Substitutions in a minibinder against a hemerythrin-like protein

The target was a hemerythrin-like domain-containing protein from Hyphomicrobiales.

Target sequence: MKIEQVIMSEDNVIPLPHAAGKDIESVCSKLLVHHDEQIVLCDRLEEVADELPALSDTQMCLSLARQIHPMIRAAHEYEEKTLFPLLMTTDNVDDTLKSTVERLRYEHWEDESFADEVADAMIRFVTDRASSNAETLAYMLRGFFEGLRRHIAFEREHIVPLLCKVRKACP

Starting binder sequence: MSEDDRQLAESLEAIARAVERRIRFVESRPGDTEAGRRAKEQVLERLRRELAELRAALAEVRRRR

Co-folded model of the target and the binder:
Amino acid sequence: MKIEQVIMSEDNVIPLPHAAGKDIESVCSKLLVHHDEQIVLCDRLEEVADELPALSDTQMCLSLARQIHPMIRAAHEYEEKTLFPLLMTTDNVDDTLKSTVERLRYEHWEDESFADEVADAMIRFVTDRASSNAETLAYMLRGFFEGLRRHIAFEREHIVPLLCKVRKACP
Amino acid sequence: MSEDDRQLAESLEAIARAVERRIRFVESRPGDTEAGRRAKEQVLERLRRELAELRAALAEVRRRR
Repeated sequence: MKIEQVIMSEDNVIPLPHAAGKDIESVCSKLLVHHDEQIVLCDRLEEVADELPALSDTQMCLSLARQIHPMIRAAHEYEEKTLFPLLMTTDNVDDTLKSTVERLRYEHWEDESFADEVADAMIRFVTDRASSNAETLAYMLRGFFEGLRRHIAFEREHIVPLLCKVRKACP
Repeated sequence: MSEDDRQLAESLEAIARAVERRIRFVESRPGDTEAGRRAKEQVLERLRRELAELRAALAEVRRRR
């Protein structure tokens, strides 16, 4: 049982999924952990791309390929089911925030789909080197991790400060 | 054309086809809101720019014949 689940029932007689000040800090912290994990993922994918056409650690490459989609899916699911609803329950919701959330949902869908394509290309490069093309794989890797980095940078610049404002308004 | 140029052209062709598939995949997703349609168009504009760059690079490699 997670400690968060043990604590949540004491604030109100109605067990609604509402954010309190402590919950907001927890949400921001978990977002940053997901970001850090994805940044590490991007760094490792860049190392693979930089080494091509050589690939010195094929087992690491296969392990990495299997991790891409689950890692980003877990982050996106957290944002969509916990973070975005939290932002949308504040008094400061406007058309700009709604548009931003819809943009981010679209980017989540695109990145998850691209993650599957990249993972497949990595696996084929290891298992069928003769029919694979290193330049194609490198191009796909860079498109993916640069896109993911841009997505994370946007969230850190525009979403994290909003969470800080919500935290101050809910002492 | 050199063997390196042939390999590069084949790679550029494969990448371009992957980008074209991505464009078609993105085009097939409906945009339910104005913000969603705008996000979709921004993605498509980026992908189309990438495709144009790939096609220009491919044309340059083929010109070396």

All structures and binding effects described here were predicted by computation rather than measured.

The first variant carried K40R in the binder's second helix. The starting design could not be placed reliably on the target, so Lys40 had no assignable contacts. Predicted binding was improved, and this variant became the running best. Arg40 lay against target Tyr106, where its flat guanidinium group may have helped settle a marginal interface.

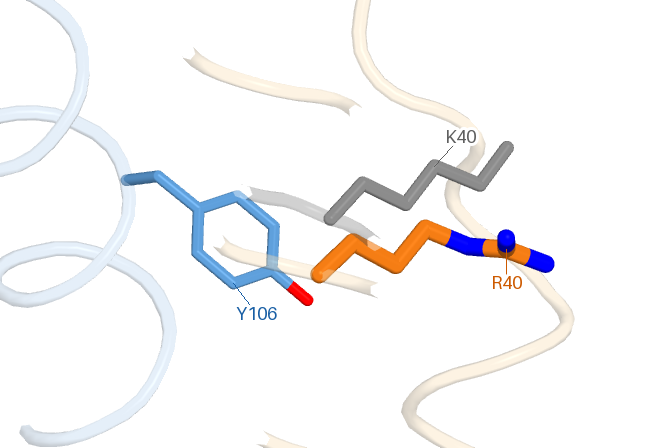
K40R is shown beside target Tyr106, with the old side chain gray, the new one orange and the target blue. In every panel, a dashed line is a polar contact in that particular model; a bond that most other predictions lack is treated as absent in the text.

R29Y+R46G changed the binder's loop residue Arg29, which rested on target Trp109, and its second-helix Arg46, which grazed target Glu110. The modelled interface improved greatly, and both substitutions were kept. Tyr29 met both Tyr106 and Trp109 of the target, while Gly46 made no lasting contact. Binder Ala14, Ile15 and Thr33 gained contacts with target Asn133, Thr136 and Glu102, respectively. A ring plausibly suited the two target aromatics, although the pair left each substitution's share open.

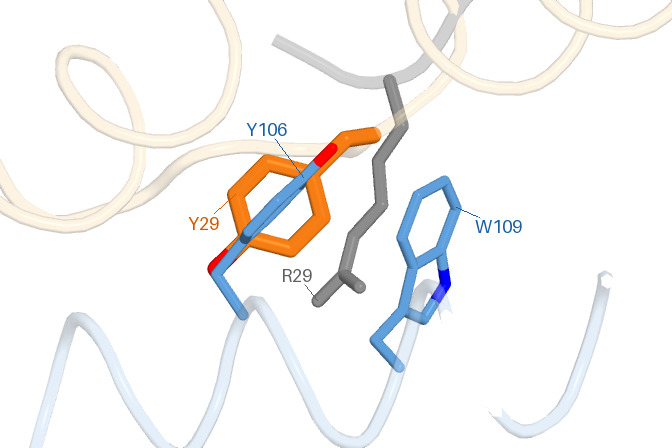
R29Y is shown with target Tyr106 and Trp109.

Y29R+R40K restored two starting residues, replacing Tyr29 on target Tyr106 and Trp109, and Arg40 on target Tyr106. Predicted binding was sharply reduced. The replacements reached the same partners, but binder Ser11 traded target Glu135 for Thr136, and binder Ala14 left target Asn133. New contacts from binder Val26 and Pro30 apparently did not compensate.

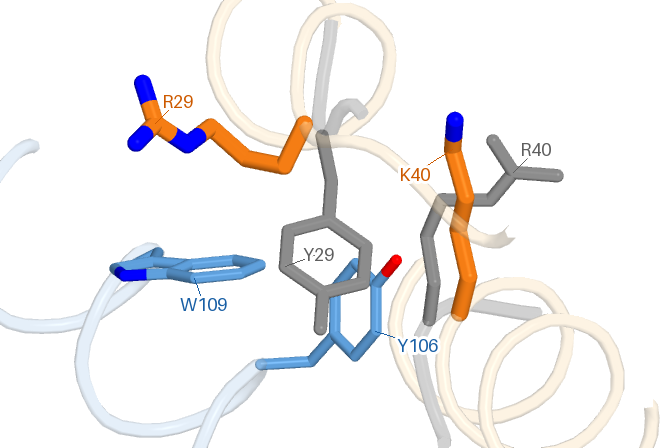
Y29R+R40K is shown with target Tyr106 and Trp109, the old binder overlaid on the new pose.

V26I+Y29L altered first-helix Val26, which brushed target Tyr106, Trp109 and Glu110, along with Tyr29 on the same aromatic pair. The modelled interface deteriorated markedly. Ile26 met target Glu110 and Leu29 still touched both rings, but the binder shifted and lost contacts at target Asn133 and Glu135. Hydrophobicity alone may have been insufficient at position 29, or the larger residue 26 may have displaced the helix.

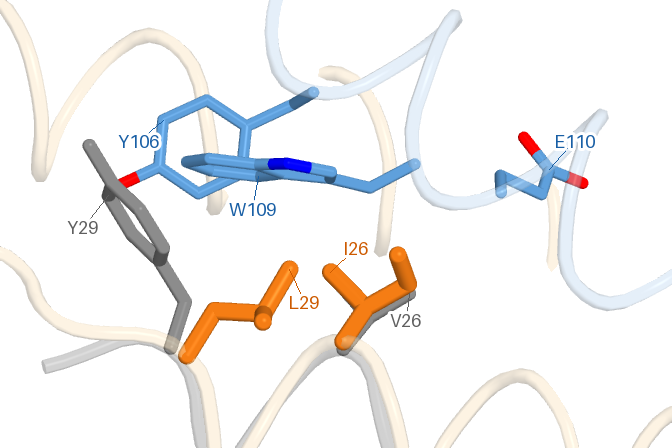
V26I+Y29L is shown with target Tyr106, Trp109 and Glu110, the old binder overlaid on the new pose.

D32E+A35T changed loop residue Asp32, which had no regular partner, and second-helix Ala35, which sat against target Ser99. Predicted binding was greatly reduced, and no dependable binding orientation remained. A branched threonine may have crowded a spot suited to alanine, though the loop substitution could also have contributed.

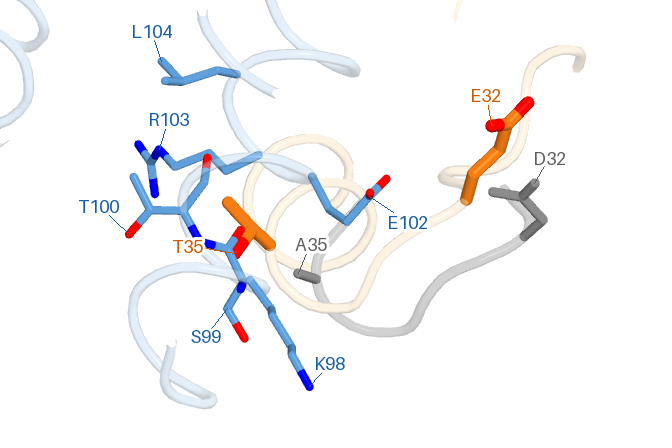
D32E+A35T is shown on the earlier design's pose, near target Ser99, Glu102 and Arg103.

R22Y+Y29H replaced Tyr29, on the target's aromatic pair, and first-helix Arg22. On the target, that arginine hydrogen-bonded to Ser113, lay against Phe114 and formed a salt bridge with Glu117. The modelled interface deteriorated severely, leaving the binder's placement uncertain. Losing the charge pair and shrinking the ring at position 29 were both plausible causes.

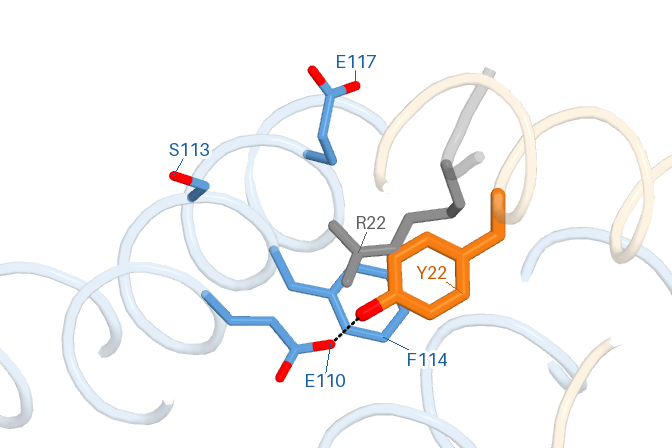
R22Y is shown with target Glu110, Ser113, Phe114 and Glu117.

Y29R alone exchanged the tyrosine resting on target Tyr106 and Trp109. Predicted binding was strongly reduced, and the binder had no well-defined position. This isolated the importance of Tyr29, whose rigid ring probably fitted the aromatic patch better than a flexible, charged chain.

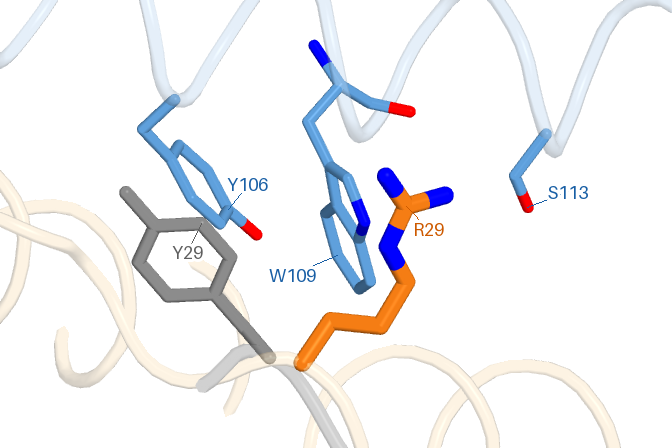
Y29R is shown on the earlier design's pose, with target Tyr106, Trp109 and Ser113.

S11Y+R40G replaced first-helix Ser11, which hydrogen-bonded to target Asn133 and Glu135, and Arg40 on target Tyr106. The result was a large reduction in predicted binding. The binder adopted a different pose, with Tyr11 against target Thr136 and Met140 and Gly40 without a steady partner. Either added bulk at position 11 or lost packing at position 40 could have moved it.

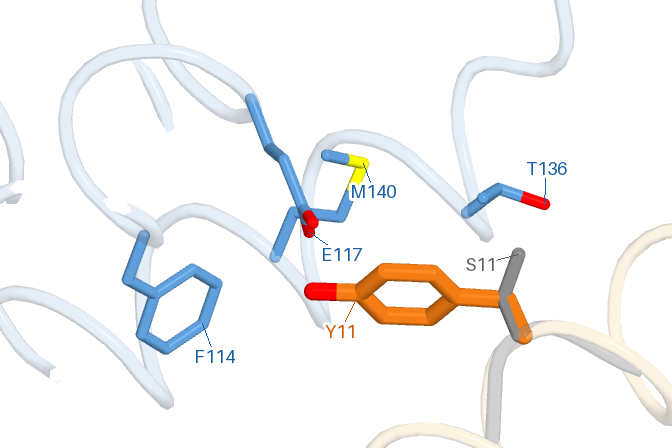
S11Y is shown with target Phe114, Glu117, Thr136 and Met140, the old binder overlaid on the new pose.

G31P changed a loop glycine that made no persistent target contact. The modelled interface deteriorated greatly, and no reliable pose emerged. Contacts did not explain this, but proline restricts the backbone and may have distorted the loop carrying binder Tyr29.

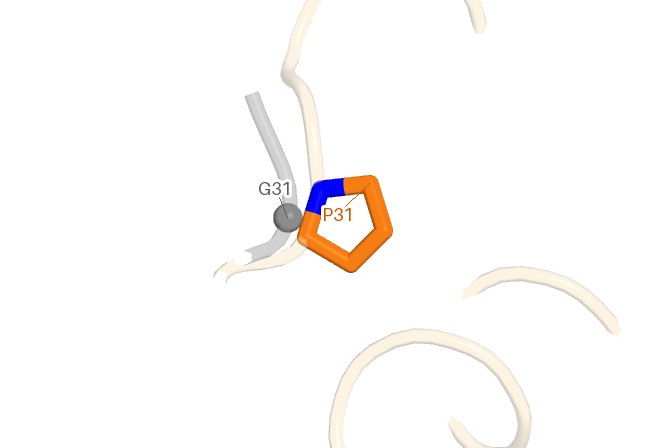
G31P is shown on the earlier design's pose, with no target residue near enough to draw.

A18Y+V43F enlarged first-helix Ala18, which just reached target Thr136, and second-helix Val43, which touched target Tyr106 and Glu110. Predicted binding was essentially unchanged, and the pair was not kept. Tyr18 contacted target Phe114, Tyr139 and Met140 and hydrogen-bonded to Glu117, while Phe43 retained the valine's partners. Binder Arg22 lost its hydrogen bond to target Ser113, so gains and losses may have cancelled.

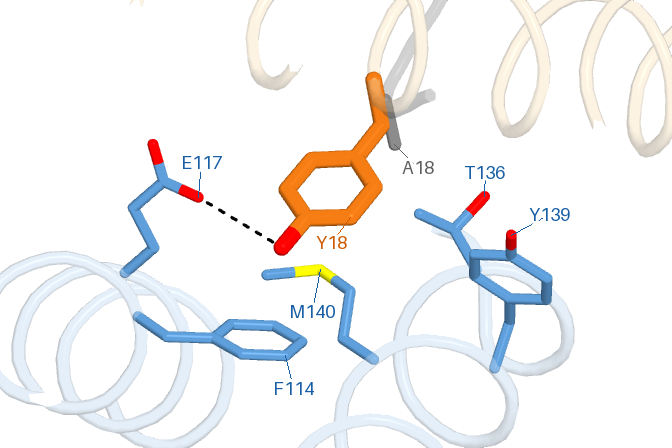
A18Y is shown with target Phe114, Glu117, Thr136, Tyr139 and Met140.

R40K alone exchanged the arginine lying on target Tyr106. Predicted binding stayed about the same, and the running best retained Arg40. Lys40 touched the same ring, and binder Ala35 gained a contact with target Glu102. With Tyr29 and Gly46 present, either long, basic side chain seemed adequate, which suggested that arginine's earlier advantage depended on its context.

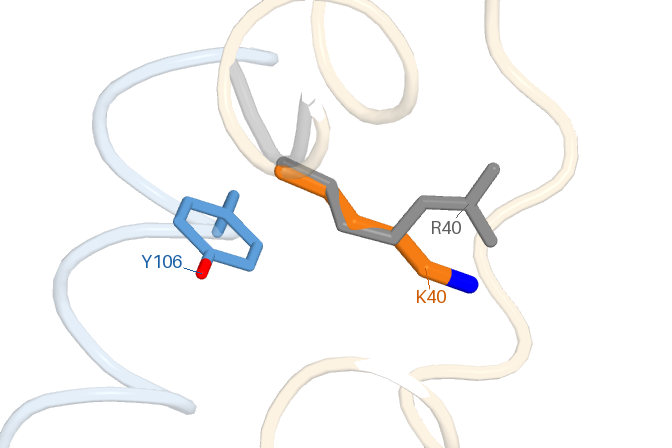
R40K is shown with target Tyr106.

V26K replaced the valine in light contact with target Tyr106, Trp109 and Glu110. Predicted binding fell steeply, and the binder could no longer be placed with confidence. Despite the nearby glutamate, a long, charged side chain was probably hard to accommodate beside the rings.

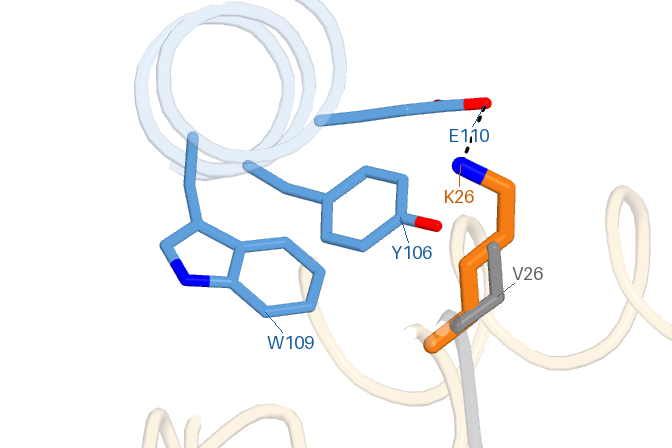
V26K is shown with target Tyr106, Trp109 and Glu110.

I15R+G36Q changed first-helix Ile15, which lay against target Glu135, Thr136 and Tyr139, and second-helix Gly36, which skimmed target Glu102 and Tyr106. The modelled interface deteriorated sharply and had no trustworthy geometry. Glutamine may have obstructed a close approach that glycine allowed, although the arginine's effect could not be separated.

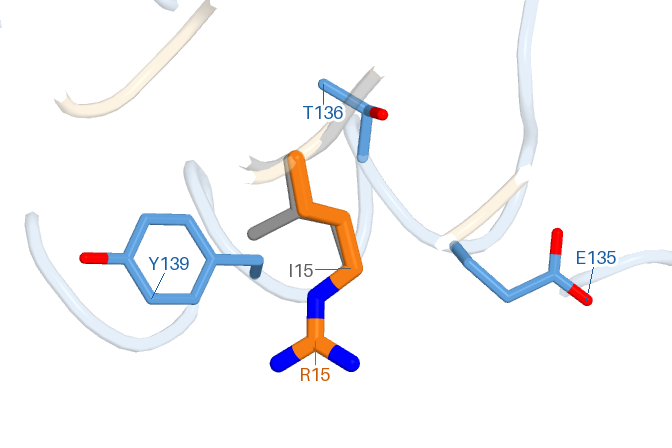
I15R is shown on the earlier design's pose, with target Glu135, Thr136 and Tyr139.

R40I+V43G altered two binder residues touching target Tyr106, with Val43 also reaching target Glu110. Predicted binding was much reduced. Ile40 still met the ring, but Gly43 had no stable contact, and binder Ala14 and Ile15 lost target Asn133 and Glu135, respectively. Glycine may have left a gap or loosened the helix, and isoleucine may have substituted poorly for arginine.

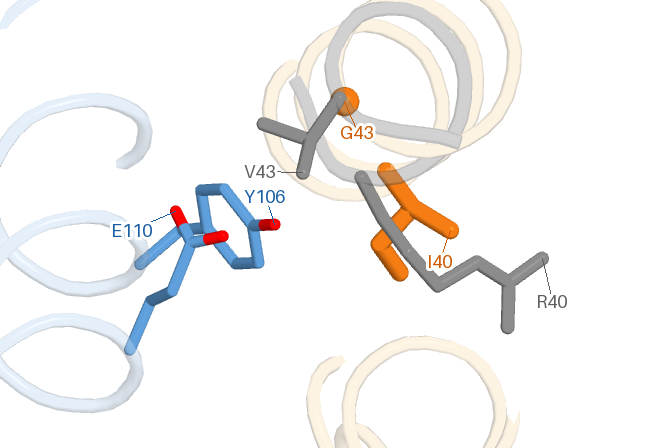
R40I+V43G is shown with target Tyr106 and Glu110.

F25M+Q42D replaced first-helix Phe25, on target Trp109 and Ser113, and second-helix Gln42, which had no consistent partner. The modelled interface improved, and both substitutions entered the running best. Met25 lay along target Ser113, Phe114 and Glu117, while Asp42 stayed off the interface. Binder Ala18 gained target Tyr139, although binder Ala14, Ile15 and Arg22 lost their respective links to target Asn133, Thr136 and Ser113. Flexible methionine may have followed this surface better, but an indirect effect of Asp42 remained possible.

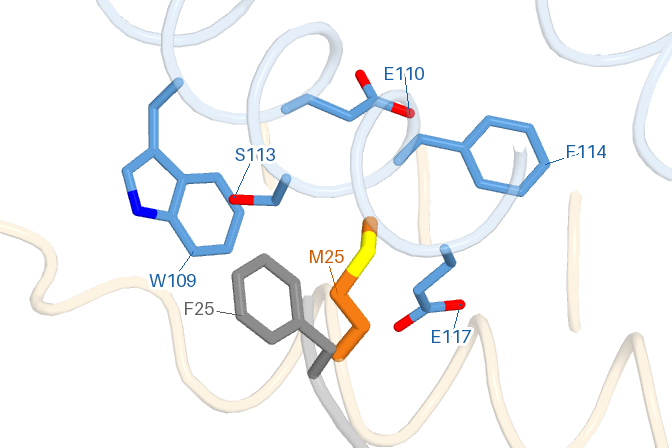
F25M is shown with target Trp109, Glu110, Ser113, Phe114 and Glu117.

I15K exchanged the isoleucine that now rested on target Tyr139. Predicted binding was improved, and the substitution was carried forward. Lys15 kept that contact, while binder Ala14 settled against target Glu135 and Thr136, making a backbone hydrogen bond to the latter. Binder Val43 lost target Glu110. Lysine's hydrocarbon stem probably preserved the packing while its charge suited the acidic neighbourhood, though it formed no modelled salt bridge.

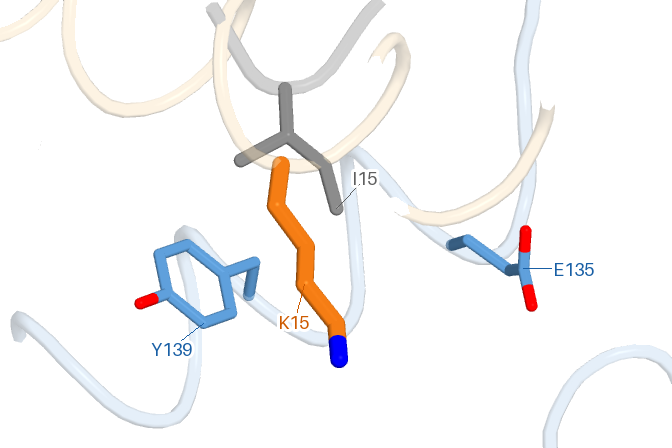
I15K is shown with target Glu135 and Tyr139.

K15I+Y29R reverted Lys15, on target Tyr139, and Tyr29, on target Tyr106 and Trp109. The modelled interface deteriorated substantially. Ile15 touched target Thr136 and Tyr139, Arg29 reached only target Trp109, and binder Ala14 lost its new contacts. Binder Arg22 gained polar interactions with target Glu110, Ser113 and Glu117, but these seemingly could not offset the losses.

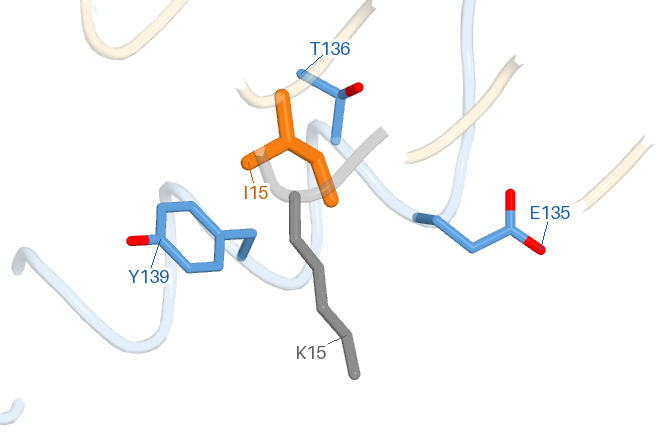
K15I is shown with target Glu135, Thr136 and Tyr139.

V26F+G36A enlarged Val26, now against target Glu110, and Gly36, at the edge of target Glu102 and Tyr106. Predicted binding dropped greatly, with no convincing placement of the binder. Every variant enlarging either position had fared poorly, suggesting limited room around target Tyr106, although position 36 was never changed alone.

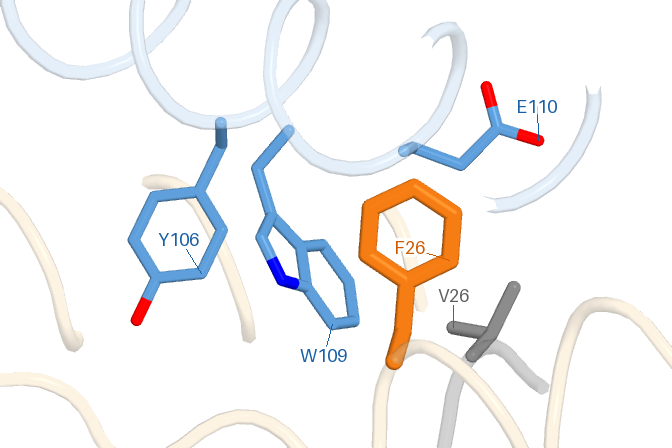
V26F is shown with target Tyr106, Trp109 and Glu110.

A18S added a hydroxyl to the alanine sitting against target Tyr139. Predicted binding was heavily reduced. Ser18 only grazed target Thr136 and Met140, and binder Val26 lost target Glu110. The small polar group probably lacked a partner in this largely nonpolar spot, whereas the earlier Tyr18 had offered a ring for packing and the reach to bond to target Glu117.

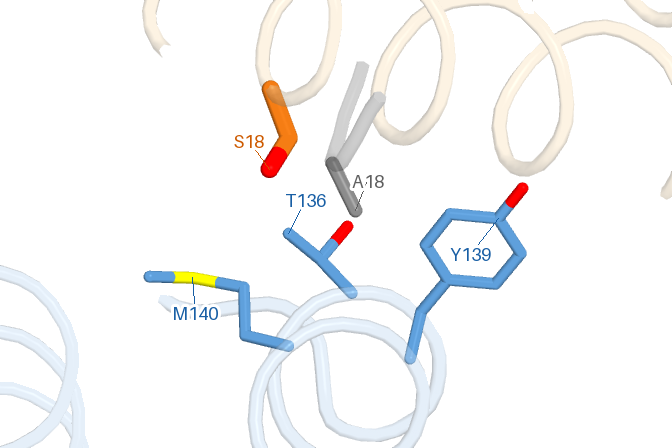
A18S is shown with target Thr136, Tyr139 and Met140.

The best design overall carried I15K+F25M+R29Y+K40R+Q42D+R46G. Its predicted binding was far better than that of the start, and its interface was modelled with confidence.

Final binder sequence: MSEDDRQLAESLEAKARAVERRIRMVESYPGDTEAGRRAREDVLEGLRRELAELRAALAEVRRRR

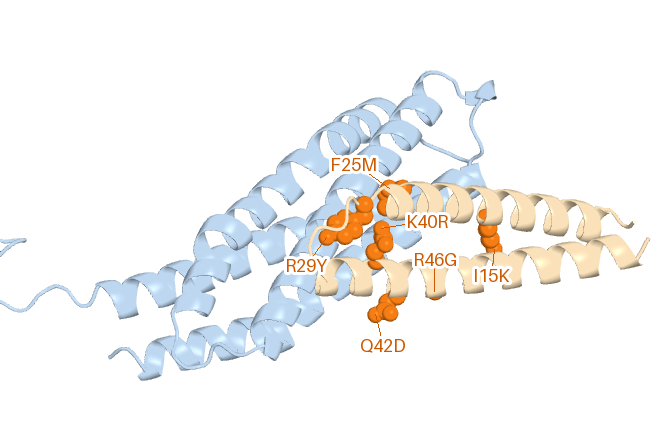
The final complex is shown with the target pale blue, the binder pale orange and the side chains that differ from the start as orange spheres.

Against this target, the predictions favored a binder that covered the aromatic pair Tyr106 and Trp109. The clearest preference was for tyrosine at binder position 29, supported by arginine or lysine at position 40. Binder Pro30 and Ala39 completed that patch, while binder Thr33 and Ala35 met target Glu102 and Ser99.

Along the binder's first helix, the favored design placed flexible Met25 against target Phe114, with binder Arg21 and Arg22 forming salt bridges to target Glu117 and Glu110, respectively. Target Tyr139 was surrounded by binder Lys15, Ala18, Val19 and a hydrogen-bonding Glu50, and the backbone of binder Ala14 held target Thr136. Single substitutions supported lysine over isoleucine at position 15 and alanine over serine at position 18; the other roles here rested on modelled contacts or paired substitutions.

The predictions disfavored arginine at binder position 29, lysine at 26 and proline in place of loop Gly31. Less directly, paired substitutions argued against added bulk at positions 11, 26, 35 and 36, glycine at 40 or 43, and loss of Arg22. Overall, they favored compact residues where the helices approached closely, and additional contacts did not by themselves improve predicted binding.